# Fitting a minibinder to an acyl-CoA thioesterase

The surface covered by the binder combines an exposed β-strand edge with an adjoining helix and nearby loops. It belongs to an acyl-CoA thioesterase from Bacillaceae. The 73-residue minibinder pairs its fourth strand with that edge and lays its first helix alongside.

Target: MRKTMINTEVLFHDCDPTGYTHSSQHFLWFEQGRIKLLKEANINLSLVKDFNFMTVESYCKYKNAIRFGDLLVVETVLKQTEINRIIEFDYKIKKRLGGAEVANGKTKHVLTNMEGKLIPKIPVTIKDKLMRYLEGE

Starting binder: MKFRKAGFDVDVEASRTPGRNRLTVRIENPDPRPPALDSRTIHEGMRRILDPVLARFPGYTDIEVYFRNALFH

Here is the predicted structure of the unmutated complex.
């Protein structure tokens, strides 16, 4: 199963005054991992003019607290489910030292046009790129 | 416990029974306006919900957060 990885660090701005990370921050780290995965699949969201990639569901399970200065890896996996309307990703956040899992998560996405209306079927060109990513392990 | 905060519907479920110590926060956006719901907007709204909820419910070891956009229904 192909994994896309990013390295990140818990920064002062990610934390409350006691130094613990805001629980909402994990969803931004998932986004960073997802963006890199899409780039590896030759989908650069900054260059796409025809549609928006919209998150319709997010989930995070928190396993261990993290603090300012912790070094993390975010592992992102594209789920090999029926890629017709919904694109799904799984995530794990681990400490780089020791490999302890800090959190895991899932997101689900759809495509909308530039007016915000749902595109009911993922375009063949996008579907093909995602399938090539899954095959290219 | 159900309430509305930062434009989202929130349902907090806390369970402390033998063998289970779980806090579940379910957040739903009842009005999914795609241009107004970029990741920064979602993150800021979730932060305004999650920080006080987690501060109010300390000591849970099994913490889960769900976010859903009403468009899915």
């Amino acid at each position: 199963m192909r994994k896309t990885m990013i390295n990140t660090e818990v920064l002062f701005h990610d934390c409350d005054p006691t130094g613990y990370t805001h629980s909402s921050q994990h969803f931004l780290w998932f986004e960073q991992g997802r963006i890199k995965l899409l780039k590896e699949a030759n989908i650069n969201l900054s260059l796409v003019k025809d549609f928006n990639f919209m998150t319709v569901e997010s989930y995070c399970k928190y396993k261990n607290a993290i603090r300012f200065g912790d070094l993390l890896v975010v592992e992102t996996v594209l789920k090999q489910t029926e890629i017709n309307r919904i694109i799904e990703f799984d995530y794990k956040i681990k400490k780089r030292l020791g490999g302890a899992e800090v959190a895991n998560g899932k997101t689900k996405h759809v495509l909308t046009n530039m007016e915000g209306k749902l595109i009911p079927k993922i375009p063949v060109t996008i579907k093909d790129k995602l399938m090539r990513y899954l095959e290219g392990e | 416990m159900k309430f509305r905060k930062a434009g989202f519907d929130v349902d907090v479920e806390a369970s402390r029974t033998p063998g289970r110590n779980r806090l579940t926060v379910r957040i739903e956006n009842p009005d999914p306006r795609p241009p107004a719901l970029d990741s920064r907007t979602i993150h800021e709204g979730m932060r305004r919900i999650l920080d006080p909820v987690l501060a109010r419910f300390p000591g849970y070891t099994d913490i889960e957060v769900y976010f859903r956009n009403a468009l899915f229904h």

All structures and binding effects here are computed rather than measured. Each trial mutates the template, meaning the best design so far, and is compared with it.

## The strand pairing and the adjoining helix

Problem 1. Binder E64, on the pairing strand, lies against target Y59 and K61. Categorise E64M: is it predicted to enhance affinity, reduce it or leave it alone?

Solution. It is predicted to reduce affinity. Methionine keeps the Y59 contact but loses K61, plausibly because it offers no negative charge to the lysine.

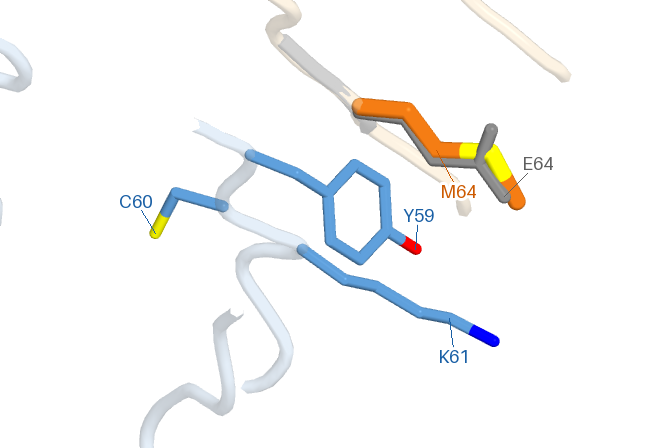
Binder mutation E64M beside target Y59, C60 and K61, with the old side chain gray, the new one orange and target residues blue. Throughout, dashed lines are the polar contacts of just the one model drawn; the text follows the consensus of the predictions, so the two can differ.

Problem 2. Binder L50, in the helix, rests on target S23 and S24, while E64 meets target Y59 and K61. Is L50Q with E64D an improvement over the template?

Solution. No, it is a predicted step backward. Q50 hydrogen-bonds to target S23 and Y62, and D64 adds a hydrogen bond to Y59 and a salt bridge to K61. However, binder R47 stops packing against target H22. The new polar bonds may not repay the cost of shedding water, though neither mutation can be blamed alone.

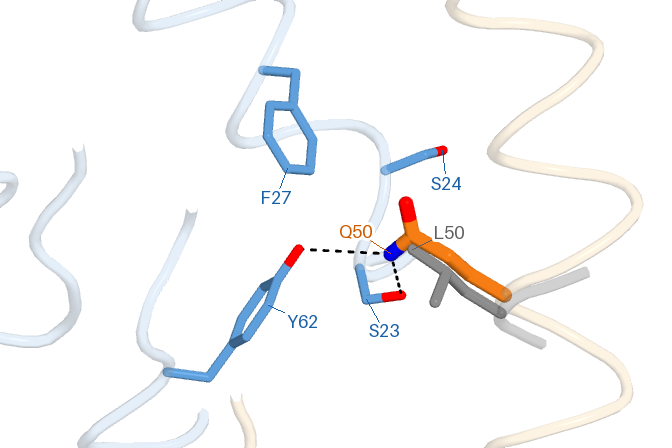
L50Q beside target S23, S24, F27 and Y62.

## Loops and contacts around the rim

Problem 3. Binder T61, in a loop, only grazes target Y62. What does T61S do to complex formation?

Solution. It is predicted to leave it about the same. Serine grazes Y62 too, so threonine's extra methyl group seems to contribute little.

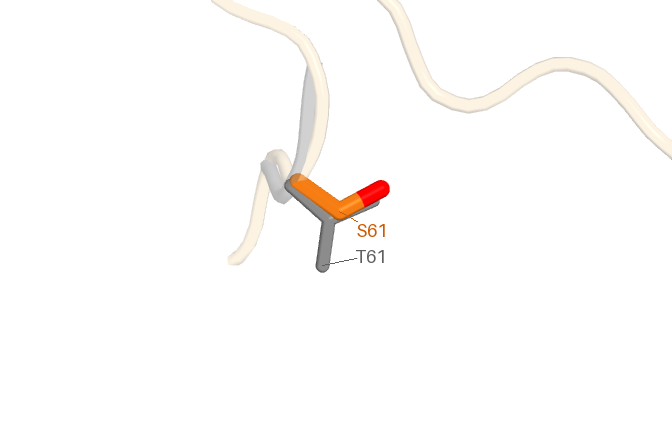
T61S, with no target residue close enough to draw.

Problem 4. Binder loop residues T61 and L71 brush target Y62 and M54, respectively. Would T61E with L71Y make the binder better?

Solution. Probably not; predicted binding looks unchanged. E61 finds no stable partner and Y71 merely skims target G116. Both seem too peripheral to matter much.

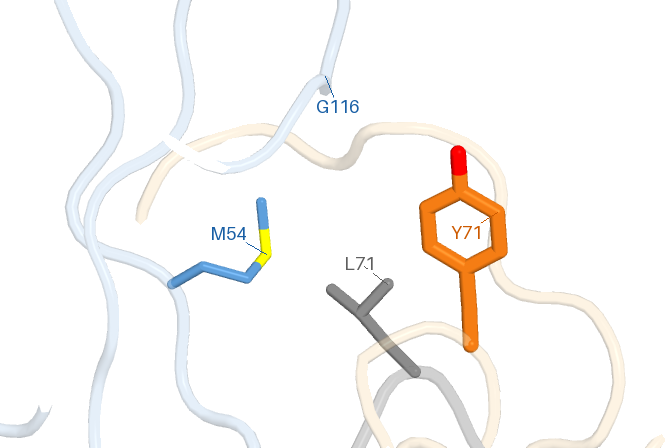
L71Y beside target M54 and G116.

Problem 5. Binder R47, in the helix, packs against and hydrogen-bonds to target H22. Binder D62, on the strand, forms a salt bridge with target K61. How would you categorise R47A with D62N?

Solution. The pair is predicted to reduce affinity. A47 loses H22 and hardly reaches target S24, while neutral N62 cannot keep the salt bridge. Binder D51 gains a hydrogen bond to the target S23 backbone, apparently too little to compensate. Either loss could be responsible.

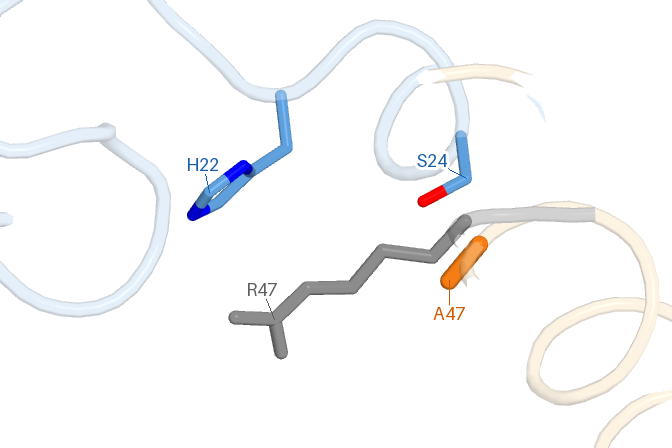
R47A beside target H22 and S24.

Problem 6. Binder P32, in a loop, and H73, at the C-terminus, make no lasting contact with the target. Does P32T with H73N improve on the template?

Solution. Yes, it is a predicted improvement, and both mutations enter the template. T32 still has no stable partner, and N73 only brushes target V56 and E57. These contacts do not explain the gain, and neither mutation can take the credit alone.

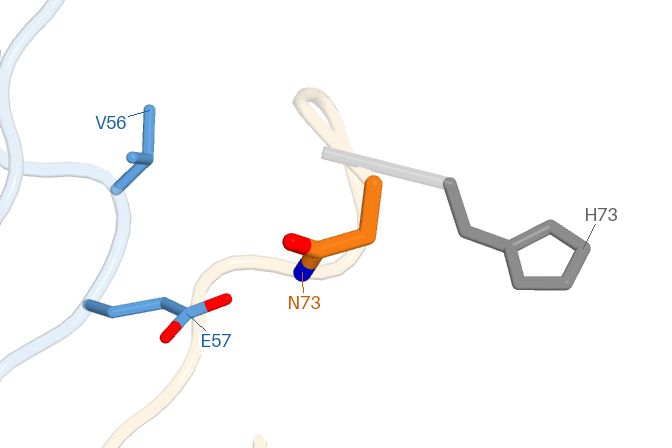
H73N beside target V56 and E57.

Problem 7. Binder P30 is another loop residue without a lasting target contact. Predict the effect of P30D on complex formation.

Solution. Complex formation is predicted to be disfavoured. D30 also stays clear of the target. Binder P34 and L37 gain packing, but binder H43 loses its packing on target L28, and L50 on S23 and S24. Proline may hold the loop in a shape that helps seat the helix.

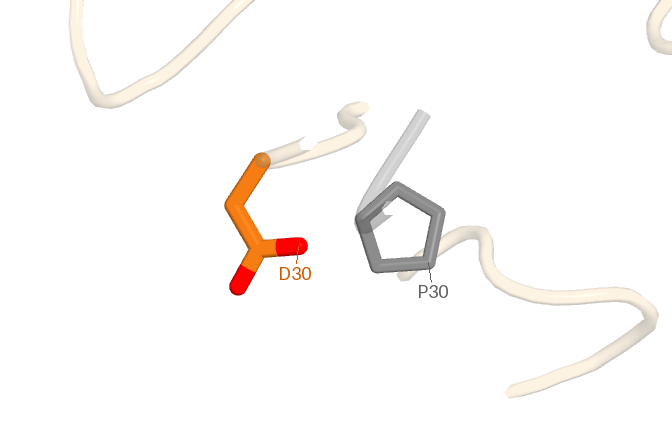
P30D, with no target residue close enough to draw.

## The helix, the strand and the C-terminal loop

Problem 8. Binder M46 reaches from the helix to target F27, and E64 sits by target Y59 and K61. Would M46V with E64D give a better binder?

Solution. Probably not; predicted binding looks worse. D64 again bonds to Y59 and K61, and binder L37 gains a backbone hydrogen bond with target T55. Shorter V46 meets target S23 and S24 instead of F27, while binder H43, R47 and L50 each lose some packing. A poorly seated helix is a plausible cause, but E64D appears in both this setback and trial 2, so it may contribute.

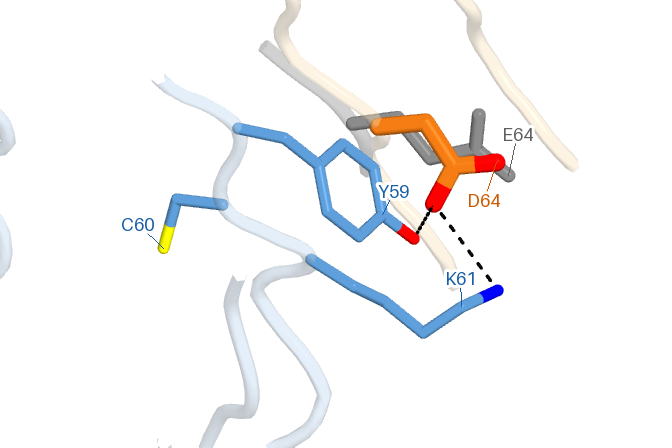
E64D beside target Y59, C60 and K61.

Problem 9. In the template's C-terminal loop, L71 has no stable partner, while F72 lies across target M54, V56, V110 and T112. Categorise L71V with F72P.

Solution. The pair is predicted to be affinity-neutral. P72 retains only M54, but V71 picks up V56 and binder N69 also meets M54. The neighbours may make up for the missing ring.

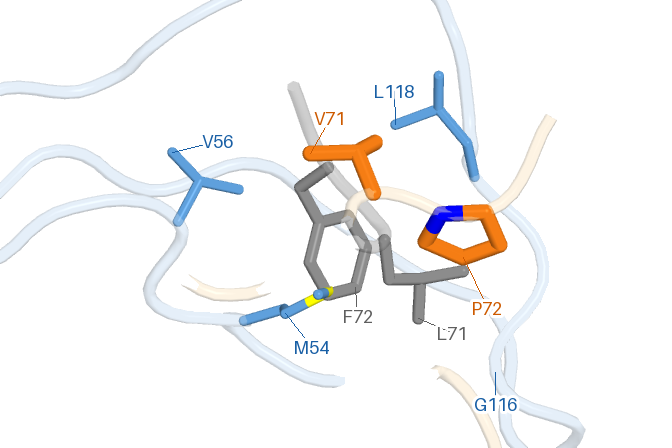
F72P and L71V beside target M54, V56, G116 and L118, with the old binder laid onto the new pose.

Problem 10. Binder I63 and V65 form backbone hydrogen bonds with target Y62 and C60, respectively. Both side chains touch Y62, and V65 also touches F27. Is I63M with V65L an improvement?

Solution. No, it is predicted to be a large step backward. Those contacts survive, and M63 adds target S23. Yet binder D62 loses its salt bridge to target K61, and binder F67 and D51 lose packing on target S58 and H22. Isoleucine and valine are β-branched and suit strands, so their longer-reaching replacements may distort a snug fit. Their separate effects are unknown.

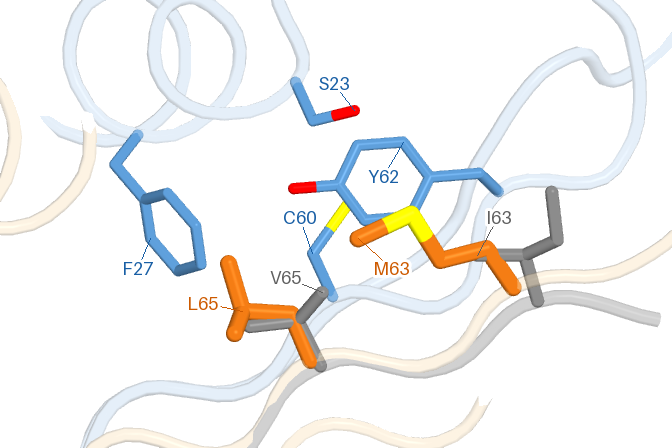
V65L and I63M beside target S23, F27, C60 and Y62.

Problem 11. Binder F72 covers target M54, V56, V110 and T112. What does F72P alone do to complex formation?

Solution. It is predicted to have little effect. P72 touches target M54 and L118, while binder L71 moves onto V56 and N69 onto M54. The loop appears able to rearrange without help from L71V.

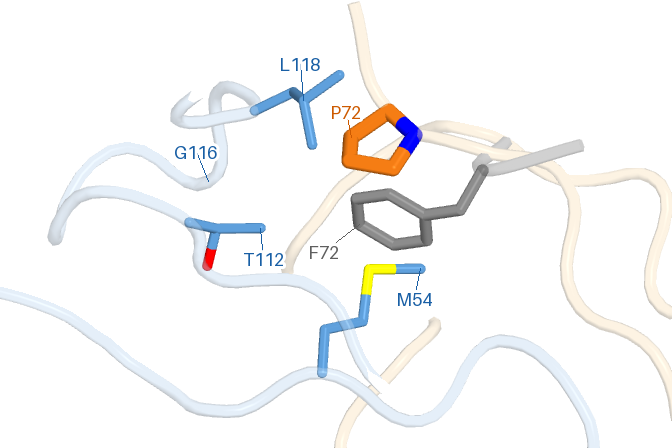
F72P beside target M54, T112, G116 and L118, with the old binder laid onto the new pose.

Problem 12. Binder F72 sits on that same largely hydrophobic patch. Would the polar mutation F72Q make the binder better?

Solution. Probably not; predicted binding looks unchanged. Q72 leaves the patch and only skims target G116, K117 and L118. Together with the proline results, this suggests that the ring contributes less than its contacts imply.

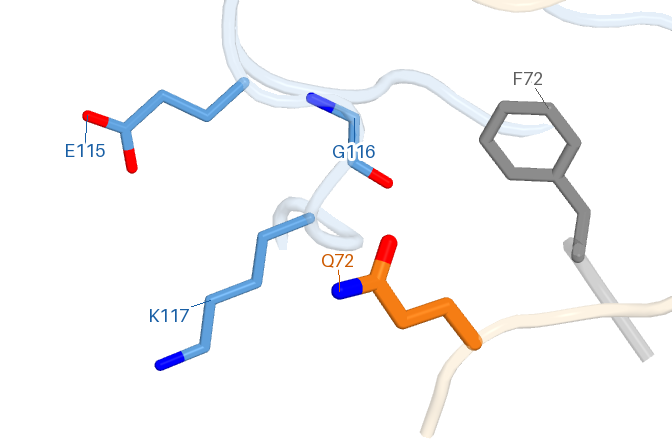
F72Q beside target E115, G116 and K117, with the old binder laid onto the new pose.

Problem 13. Binder G45 lies in the helix and has no lasting target contact. Which category fits G45R?

Solution. It is predicted to enhance affinity, and it joins the template. R45 makes no stable contact either, and binder F67 loses its packing on target S58, so the contacts do not account for the gain. Arginine favours helices more than glycine does and may steady this one.

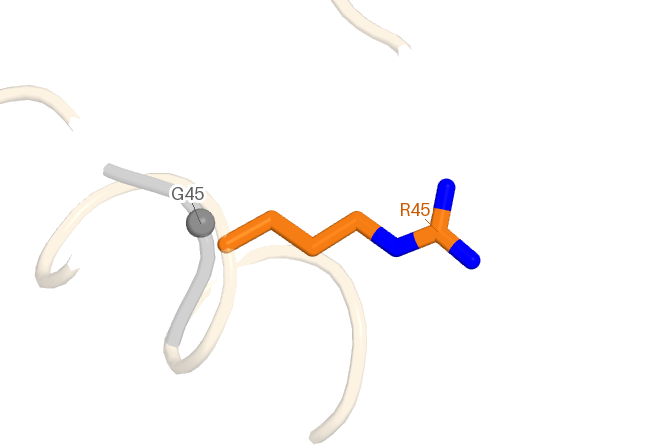
G45R, with no target residue close enough to draw.

## The strand's end beside target T55 and V56

Problem 14. Binder N69 pairs its backbone with target V56, rests against that residue and hydrogen-bonds to the target T55 backbone. Does N69Q improve on the template?

Solution. No, it is predicted to be on par. Q69 keeps the V56 contacts but loses the T55 bond, which therefore seems dispensable. Nearby gains and losses in packing may roughly cancel.

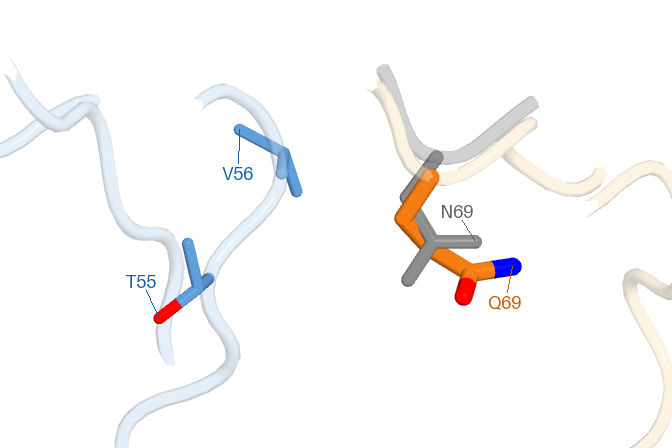
N69Q beside target T55 and V56.

Problem 15. Binder N69 contacts target T55 and V56 as before. Predict how N69F affects complex formation.

Solution. Complex formation is predicted to be disfavoured. F69 packs against both residues and keeps the backbone pairing. It lacks the T55 hydrogen bond, but so does the tolerated glutamine. Bulk is a likelier cause: the ring may shift the strand, as binder F67 loses target T55 and binder E64 loses its hydrogen bond to target Y59.

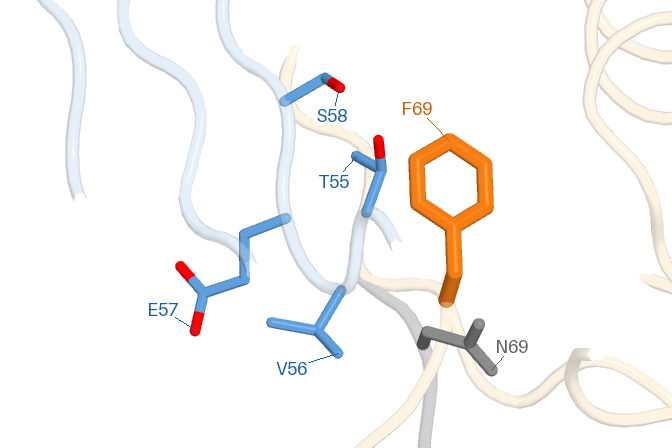
N69F beside target T55, V56, E57 and S58.

Problem 16. Binder L37, in a loop, brushes target M54, and N69 bonds to target T55 and V56. Would L37T with N69Q make the binder better?

Solution. Probably not; predicted binding looks worse. T37 still brushes M54, and Q69 keeps both hydrogen bonds but no longer packs on V56. Binder F67 and F72 also lose some of their contacts. Since N69Q alone is neutral, L37T or the combination is the likely cause, perhaps because leucine supports the local packing.

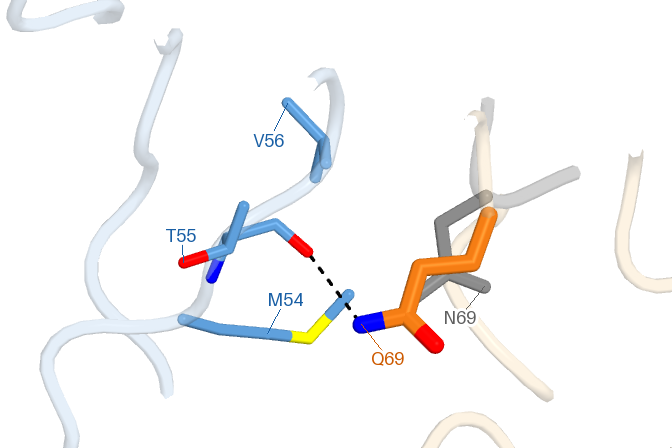
N69Q beside target M54, T55 and V56.

## The whole interface

The best design overall comes from trial 13 and carries P32T, G45R and H73N. It is predicted to bind better than the starting binder, with a confidently modelled interface.

Final binder: MKFRKAGFDVDVEASRTPGRNRLTVRIENPDTRPPALDSRTIHERMRRILDPVLARFPGYTDIEVYFRNALFN

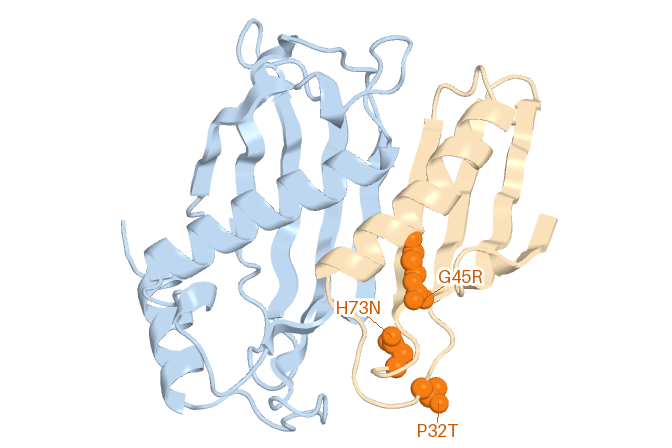
The final complex, with the target pale blue, the binder pale orange and side chains that differ from the start as orange spheres.

The predictions favour a strand whose binder residues 63, 65, 67 and 69 pair with target Y62, C60, S58 and V56. They prefer β-branched I63 and V65 against target Y62 and F27, acidic D62 and E64 near target K61, and an amide side chain at position 69.

On the binder helix, the favoured arrangement places hydrophobic M46 on target F27 and L50 on S23 and S24. Polar residues flank them: binder R47 and D51 meet target H22, S39 bonds to E31, and H43 rests on S24 and L28. Support for M46, R47, L50, D62, I63 and V65 comes from paired mutations, so their individual importance is uncertain.

Binder positions 61, 71 and 72 look tolerant, and the predicted gains come from positions with little or no target contact, notably arginine in place of the helix glycine at 45. The predictions argue against aspartate in place of P30, methionine at 64, a bulky ring at 69 and, most strongly, methionine and leucine together at 63 and 65.